# Designing a minibinder for a DUF547 domain-containing protein

The target is a DUF547 domain-containing protein from Bacteroidota.

Target sequence: MKVQILLACILLFNLSCGASDLGALGSSAPSHELFDQLLKKHVTKDGMVDYQGFIKDKAILNQYCDLLSKNAPDRKSWSEAEQLAYWINAYNAFTIKLIVDNYPVKSIQDLHPKIKIPLINTVWHIKFFQIGGQDASLDEIEHKILRKEFEEPRIHFAINCASYSCPPLLNEAFVPAKLDAQLDKVAIAFINDPKRNKISKDKVEISKIFSWFKGDFTKNGNIIDYLNQYSKVKINTKAKVSHLDYDWSLNEK

Starting binder: MKEKLYKVLEEYKEAALIQSGNDEEEKRELLKVYYRVKAAVDNGASKEEILEVVEDAAEEAQNRLNERGISMIILLDSFEKKIKKVFA

Folding the sequences together gives this model.
């Protein structure tokens, strides 16, 4: 009688645990508050990064990176906004961590794997962090997740590769409740930034990211149509388009 | 001038073959960049024409290989910069 009651309680408890789901243990969207505080403290309004400031706060940066690693997105239960905010913040946080852990560097490209054969693997392919217990790289976040799982061209203005010519790093974390407004803010800021894009009525000399990811920007028109959604200067449909050289030097304050 | 351009072209071709490995689509698209730029050099194109061909060819390869990731971007950016340096 006591053993049968104990077995029935164990079985019912296990069935109730199945209803509460293991996804709740590892699949809740994490807070981005730690990263928000770091970005507000160490990133200027124009997106230049105080990496020495991040080094002083390395314990907090590592705490946030651990939070991301332990709380991987659940694609079925998280909203699209929760997933997008997570992956954008993860890209930016792990890029900062990479620079902090290898500081000083003059460019993120200085961190390419040292192999005899030219550029088979890049620093973006190094699996230097974990997401949900799986080894992960920055290239996987950008090209296999952000670009493939979301129809969202504005991600290109939100992720920062630690380079001067990258879109400026936003000095606050992306959060689900503000995500669309934050993505518009970084798109407007980047496209109208004269240090990265030179836009006039009849001529545009724009960032290489518009060439590298052209297919992401041209699904609903040409590149001029896309730029005109955000540009303060109205660009003529027959304007000349060219691209500026990309400066890979560190985006350090 | 021509000899330096051919050296950069052959270095790019070697890197492209190594990077693409057994990926025949990547190999084909990266070699198109090589042959387009080489043809412009062979035909005596101006500096401006060669630089335009490099940029256009690289953009086309990236659009066709849309999902191959950052190593292709780095390879093509390095190639374009090296061609520009020959003219500097």
């Amino acid at each position: 009688m006591k053993v049968q009651i104990l077995l029935a309680c164990i079985l019912l408890f296990n069935l109730s645990c199945g209803a509460s789901d293991l996804g709740a243990l590892g699949s809740s969207a994490p807070s981005h508050e730690l990263f928000d505080q770091l970005l507000k403290k160490h990133v200027t309004k124009d997106g230049m990064v105080d990496y020495q400031g991040f080094i002083k706060d390395k314990a907090i940066l590592n705490q946030y990176c651990d939070l991301l690693s332990k709380n991987a997105p659940d694609r079925k239960s998280w909203s699209e906004a929760e997933q997008l905010a997570y992956w954008i913040n993860a890209y930016n946080a792990f890029t900062i961590k990479l620079i902090v852990d290898n500081y000083p560097v003059k460019s993120i490209q200085d961190l390419h794997p040292k192999i005899k054969i030219p550029l088979i693997n890049t620093v973006w392919h190094i699996k230097f962090f974990q997401i949900g217990g799986q080894d992960a790289s920055l290239d996987e976040i950008e090209h296999k997740i952000l670009r493939k799982e979301f129809e969202e061209p504005r991600i290109h203005f939100a992720i920062n590769c630690a380079s001067y010519s990258c879109p400026p790093l936003l000095n606050e974390a992306f959060v689900p409740a503000k995500l669309d407004a934050q993505l518009d803010k970084v798109a407007i800021a980047f496209i109208n930034d004269p240090k990265r894009n030179k836009i006039s009525k009849d001529k545009v000399e724009i960032s290489k990211i518009f060439s590298w990811f052209k297919g992401d920007f041209t699904k609903n028109g040409n590149i001029i149509d896309y730029l005109n959604q955000y540009s303060k200067v109205k660009i003529n449909t027959k304007a000349k388009v060219s691209h500026l050289d990309y400066d890979w030097s560190l985006n350090e304050k | 001038m021509k000899e330096k351009l051919y050296k950069v072209l052959e270095e790019y071709k070697e890197a492209a073959l190594i990077q693409s490995g057994n990926d025949e689509e990547e190999k084909r698209e990266l070699l198109k960049v090589y042959y387009r730029v080489k043809a412009a050099v062979d035909n005596g194109a101006s500096k401006e024409e060669i630089l335009e061909v490099v940029e256009d060819a690289a953009e086309e390869a990236q659009n066709r290989l849309n999902e191959r990731g950052i190593s292709m971007i780095i390879l093509l950016d390095s190639f374009e910069k090296k061609i520009k340096k020959v003219f500097a």

Every structure and binding outcome described here is computed rather than measured.

## E to P at position 59, I to F at position 73

Is this variant predicted to bind more strongly than the starting design, our first template? No, it appears far weaker, with no reliable placement on the target.

In the template, binder E59 in helix 3 lies against target S211 and forms a salt bridge with K214, while binder I73 in helix 4 rests on target W212 and F213. Proline removes a charge and strains helices, and phenylalanine adds bulk, so either could be responsible.

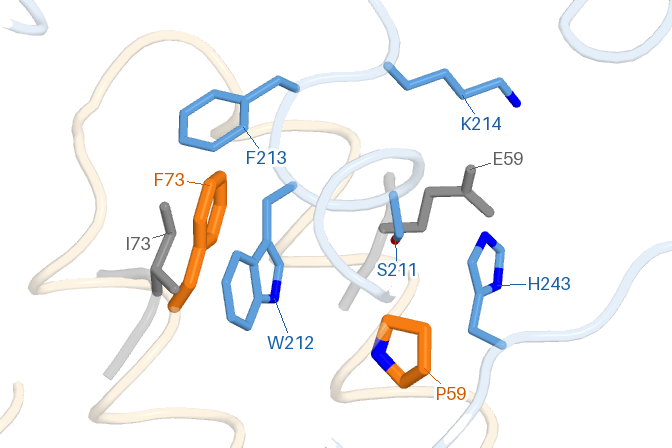
E to P at position 59 and I to F at position 73 near target S211, W212, F213 and K214, with old side chains gray, new ones orange and target residues blue. Throughout, dashed lines are the polar contacts of just the one model drawn; the text counts only contacts that most of the models share.

## S to N at position 71

Is S to N at position 71 a predicted help, a hindrance, or neither? A help.

This binder loop serine only grazes target T122 and H125, whereas the longer asparagine settles against H125. Binder I74 also gains contact with target T122, and binder K81 forms a salt bridge with target D245, suggesting a snugger fit overall. This variant becomes the template.

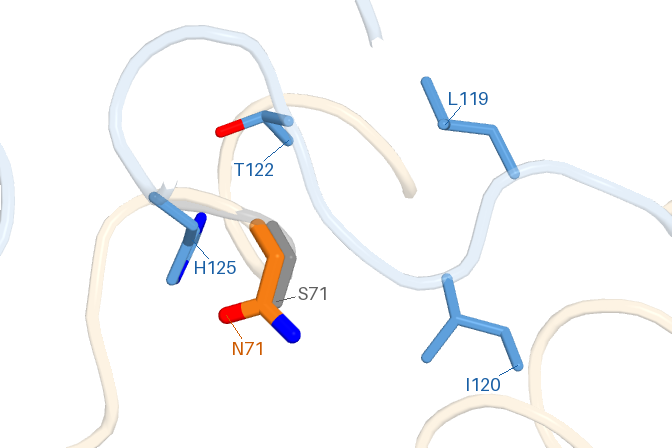
S to N at position 71, near target T122 and H125.

## A to L at position 15, Q to A at position 19

What do these mutations do to predicted binding? They weaken it.

In helix 1, binder A15 has no lasting target contact and Q19 just brushes target I120. Both replacements merely skim target L119, and the bridge from binder K81 to target D245 disappears, perhaps outweighing such faint contacts.

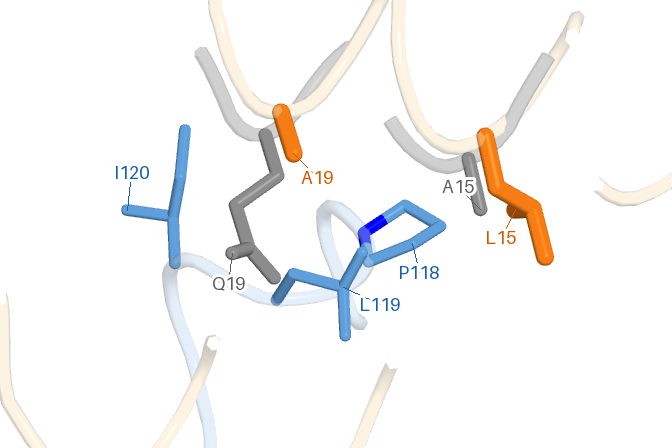
A to L at position 15 and Q to A at position 19, near target L119 and I120.

## I to F at position 73

How does this mutation alone alter modelled recognition of the target? Recognition worsens sharply, and the binder finds no dependable position.

Isoleucine fits against target W212 and F213. Phenylalanine is also hydrophobic, but its broad, rigid ring probably does not fit there. This mutation could by itself account for the first variant's result.

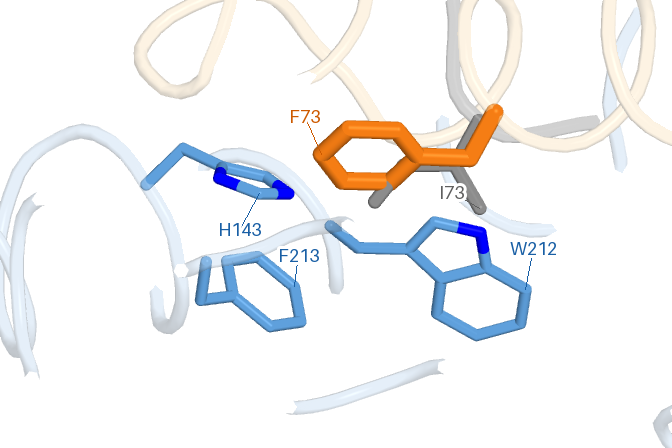
I to F at position 73, near target W212 and F213.

## E to D at position 59, K to Y at position 81

Is this variant predicted to bind more strongly? No, it appears far weaker, and its placement is uncertain.

Aspartate keeps binder E59's charge but may fall short of target K214. Tyrosine gives up the charge that pairs binder K81 with target D245, and may also lose its hydrogen bond to the target Y246 backbone. The two effects cannot be separated.

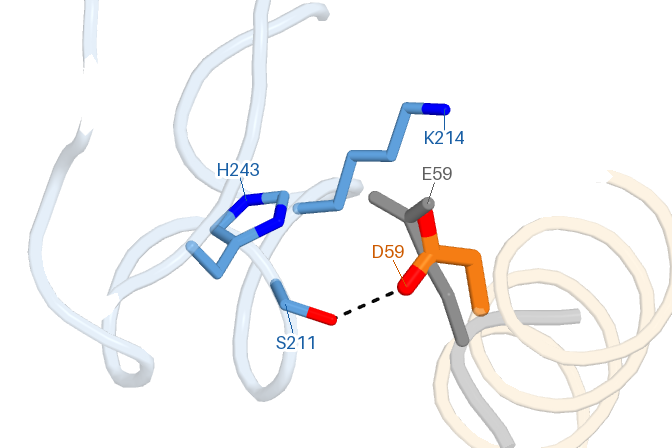
E to D at position 59, near target S211 and K214.

## G to R at position 69

What is the computed verdict on G to R at position 69? A major hindrance, leaving no trustworthy binding arrangement.

Binder G69 sits in the loop, lightly touching target D139 and H143. Arginine might seem a good partner for aspartate, but the loop probably needs glycine's small size or backbone freedom.

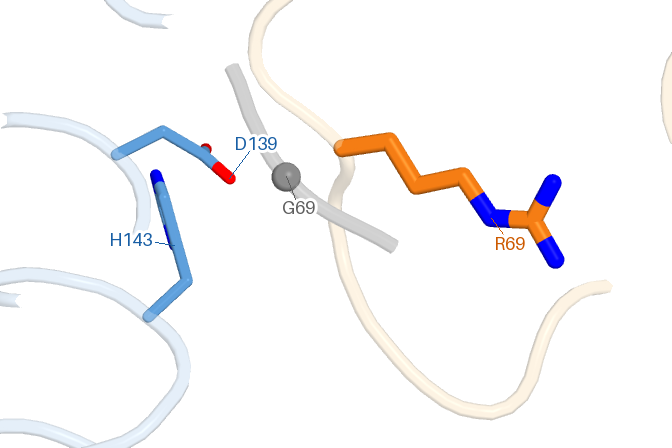
G to R at position 69, near target D139 and H143.

## I to V at position 70, K to E at position 81

What does this pair do to predicted binding? It weakens binding greatly, and the binder no longer docks convincingly.

Binder I70 lies against target W124 and D139, and its backbone hydrogen-bonds to D139. Valine offers less hydrophobic surface, while glutamate at 81 would put a negative charge beside target D245. Either could be costly.

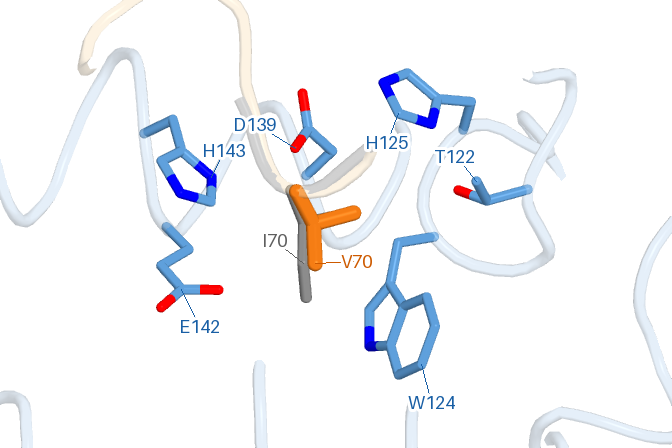
I to V at position 70, near target W124 and D139.

## N to W at position 71

How does N to W at position 71 alter predicted recognition? Recognition worsens.

Tryptophan still meets target H125, and binder Q19 gains contact with target I120. However, binder I74 loses target T122, and binder K81 loses its bridge to target D245. The large ring may disturb the fit that asparagine allows.

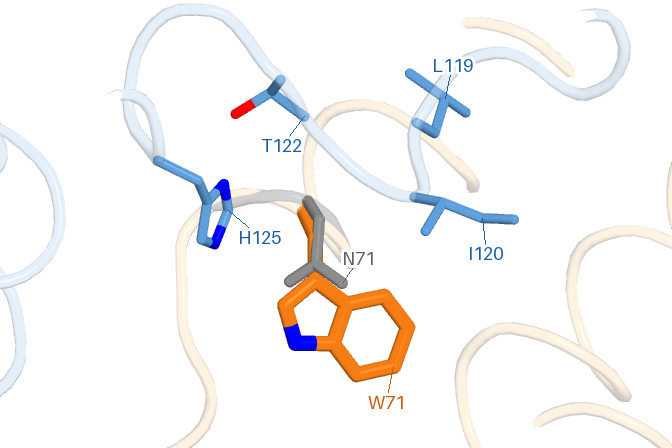
N to W at position 71, near target T122 and H125.

## E to I at position 14, N to D at position 66

Is this variant expected to bind more strongly? No, it appears much weaker, with no well-defined complex.

Binder E14 has no persistent target contact, whereas N66 in helix 3 hydrogen-bonds through its backbone to target R147. That makes the new charge at 66 the likelier cause, although neither mutation is tested alone.

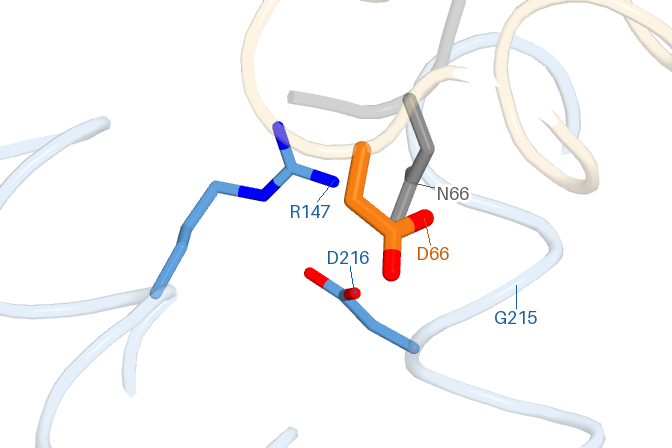
N to D at position 66, laid onto the template's pose, near target R147, G215 and D216.

## E to K at position 14, E to W at position 55

Is this pair a predicted help, a hindrance, or neither? A help.

Binder position 14 stays clear of the target. In helix 3, E55's hydrogen bond to target H243 gives way to a tryptophan spread across K208, S211 and H243. Binder E59 gains a hydrogen bond to target S211 and binder D77 a salt bridge with target K208, though binder K81 now sits near that like-charged lysine. The ring's wider coverage is a plausible but unisolated cause. Both mutations enter the template.

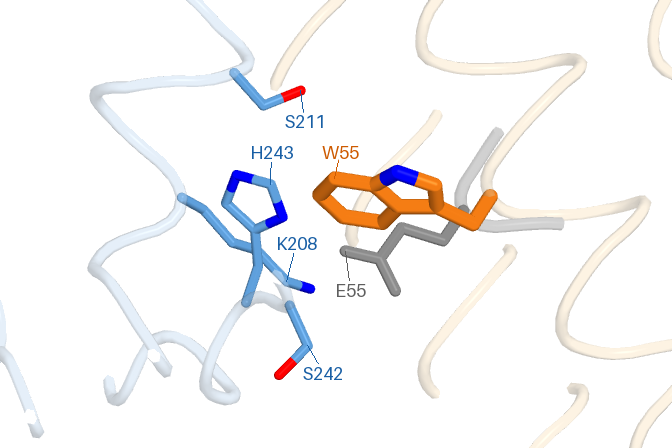
E to W at position 55, near target K208, S211 and H243.

## I to L at position 74

What does I to L at position 74 do to modelled binding? It weakens binding greatly.

Both side chains reach from helix 4 to target T122, W124 and W248. Binder I18 and L75 even gain hydrophobic contacts, while binder D77 loses contact with target W212. These changes hardly explain so large a drop, but isoleucine's exact shape may matter.

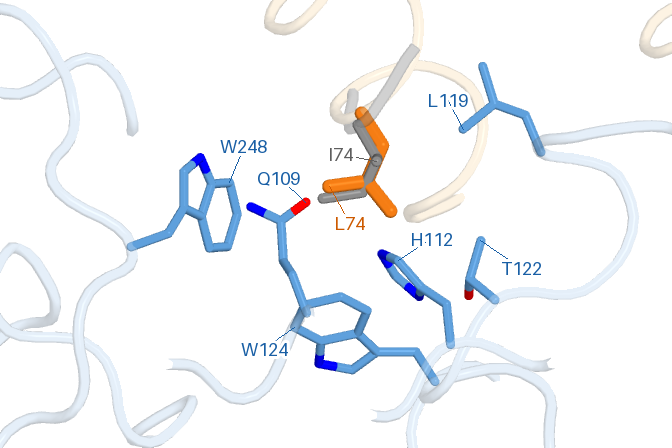
I to L at position 74, near target T122, W124 and W248.

## A to L at position 15, N to K at position 43

How do these mutations alter predicted recognition? Recognition worsens.

Unlike alanine, binder L15 reaches target P118, and binder I18 gains target I120. Position 43, in helix 2, stays off the interface either way. The contacts leave the decline unexplained.

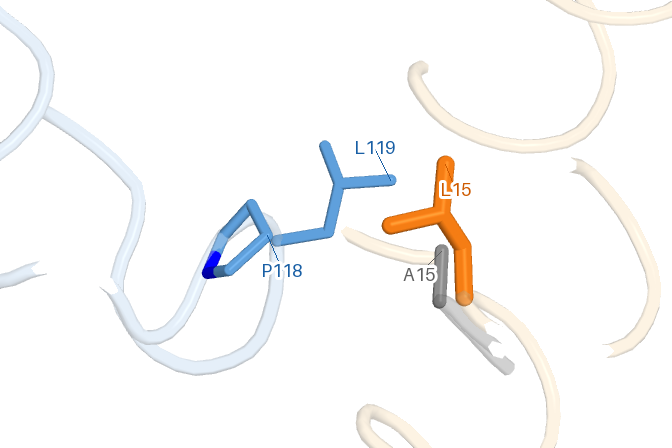
A to L at position 15, near target P118 and L119.

## M to L at position 72, L to F at position 76

Is this variant predicted to bind more strongly? No, it appears far weaker.

Neither binder position, in the loop and helix 4 respectively, holds a target contact before or after, so the effect is presumably indirect. Amid some gains, binder E67 loses contact with target K148, binder D77 loses target W212, and binder E80 approaches the like-charged target D245.

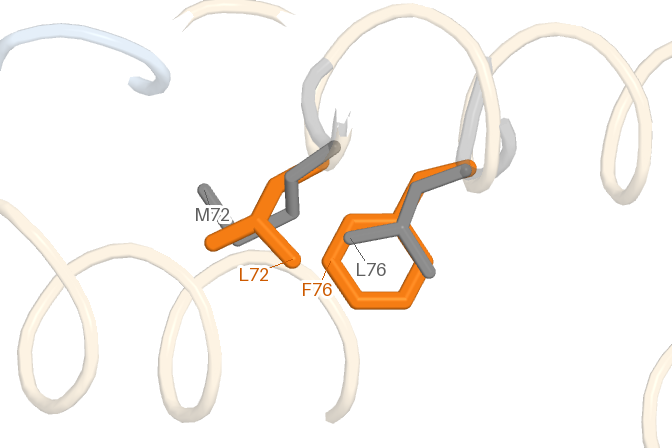
M to L at position 72 and L to F at position 76, with no target residue close enough to draw.

## W to E at position 55, L to F at position 76

What is the computed verdict on this pair? A hindrance.

Binder E55 regains its hydrogen bond to target H243 but lacks tryptophan's reach to K208 and S211. Binder D77 loses its bridge to target K208 and its contact with W212, while F76 stays off the target. This fits a benefit from tryptophan, though the second mutation clouds the comparison.

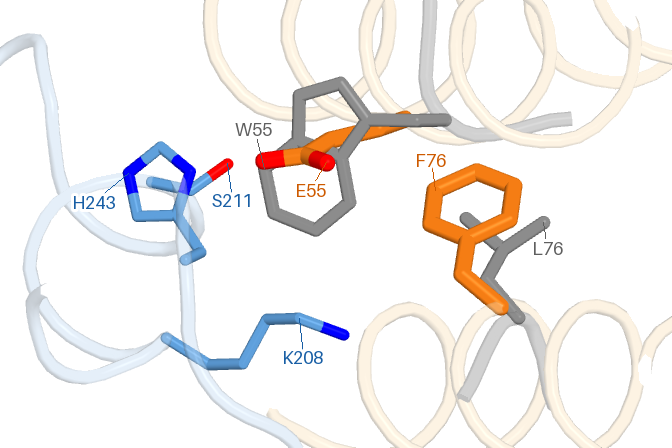
W to E at position 55 and L to F at position 76, with target K208, S211 and H243.

## Q to A at position 19

What does this mutation alone do to predicted binding? It weakens binding.

In the current template, binder Q19 hydrogen-bonds to target N121. Alanine cannot do so and only grazes target I120, apparently too little compensation in this arrangement.

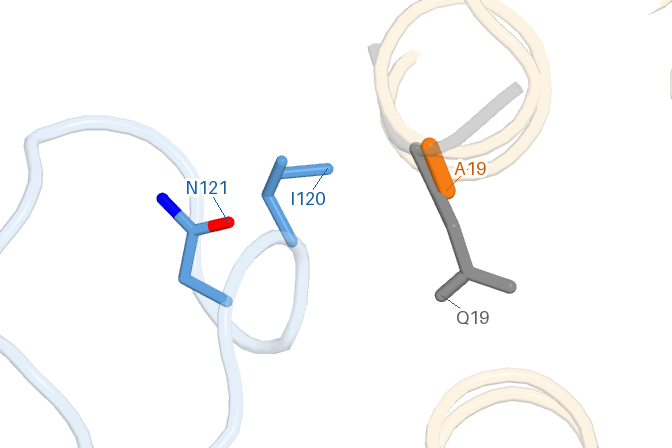
Q to A at position 19, near target I120 and N121.

## Q to A at position 19, L to F at position 76

How do these mutations together alter predicted recognition? Recognition improves.

The binder shifts. Its A19 again forgoes the bond to target N121 but now sits firmly against I120. Binder N63 gains hydrogen bonds to the target backbone at S211 and K214, while binder N66 loses a hydrogen bond to target R147 and binder E67 its salt bridge with target K148.

F76 makes no lasting target contact, yet it alone distinguishes this variant from the previous one. It may adjust the binder's internal packing so that alanine fits. Both mutations enter the template.

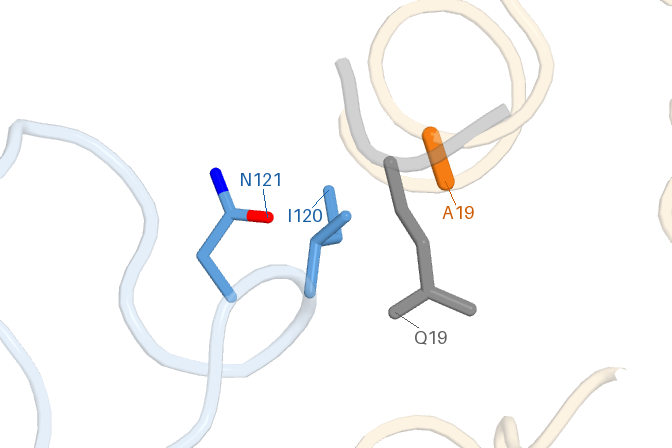
Q to A at position 19, near target I120 and N121.

## A to L at position 15

Is A to L at position 15 predicted to strengthen binding? No, it appears comparable.

Binder A15 skims target I117 and I120, and leucine makes fuller contact with I120. That extra surface seems to add little, so the template stands.

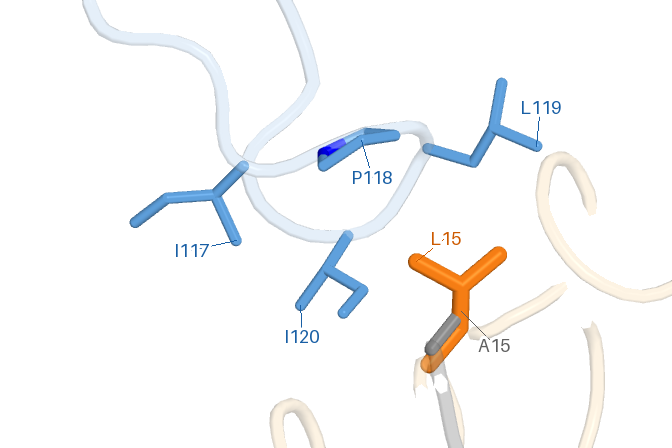
A to L at position 15, near target I117 and I120.

## What this target wants from a binder

The best design carries K14, A19, W55, N71 and F76. It is predicted to bind far better than the start, with a confidently modelled interface.

Final binder: MKEKLYKVLEEYKKAALIASGNDEEEKRELLKVYYRVKAAVDNGASKEEILEVVWDAAEEAQNRLNERGINMIILFDSFEKKIKKVFA

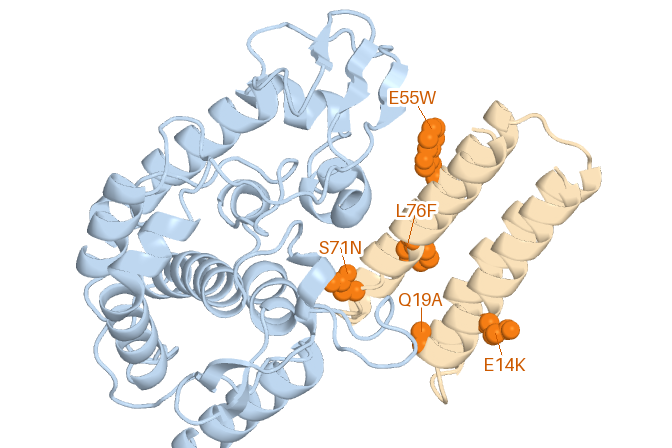
The final complex, with the target pale blue, the binder pale orange and side chains that differ from the start as orange spheres.

The predictions favor a precisely shaped hydrophobic center: binder I73 against target W212, F213 and W248, and binder I74 against L119, T122, W124 and W248. Binder I18 and A19 extend this surface to target I120, with alanine favored only alongside F76.

In the loop, they favor glycine at 69 and a modest polar side chain at 71, where asparagine ends up hydrogen-bonding to target D139 and touching H143. Tryptophan at 55 arrives with an improvement but has no steady target contact in the final model.

Polar binder residues surround the center. E59, E80 and K84 pair with target K214, K208 and D245, respectively. N63 and N66 hydrogen-bond to the target backbone around W212, D77 to target W248, and K81 to the target Y246 backbone.

The predictions argue against phenylalanine at 73, leucine at 74, arginine at 69 and tryptophan at 71. Replacing E59, N66, I70, M72 or K81 also looks risky, though each is tested only in a pair. Finally, they favor judging mutations in combination, since an extra contact need not help, and a residue away from the interface can change the outcome.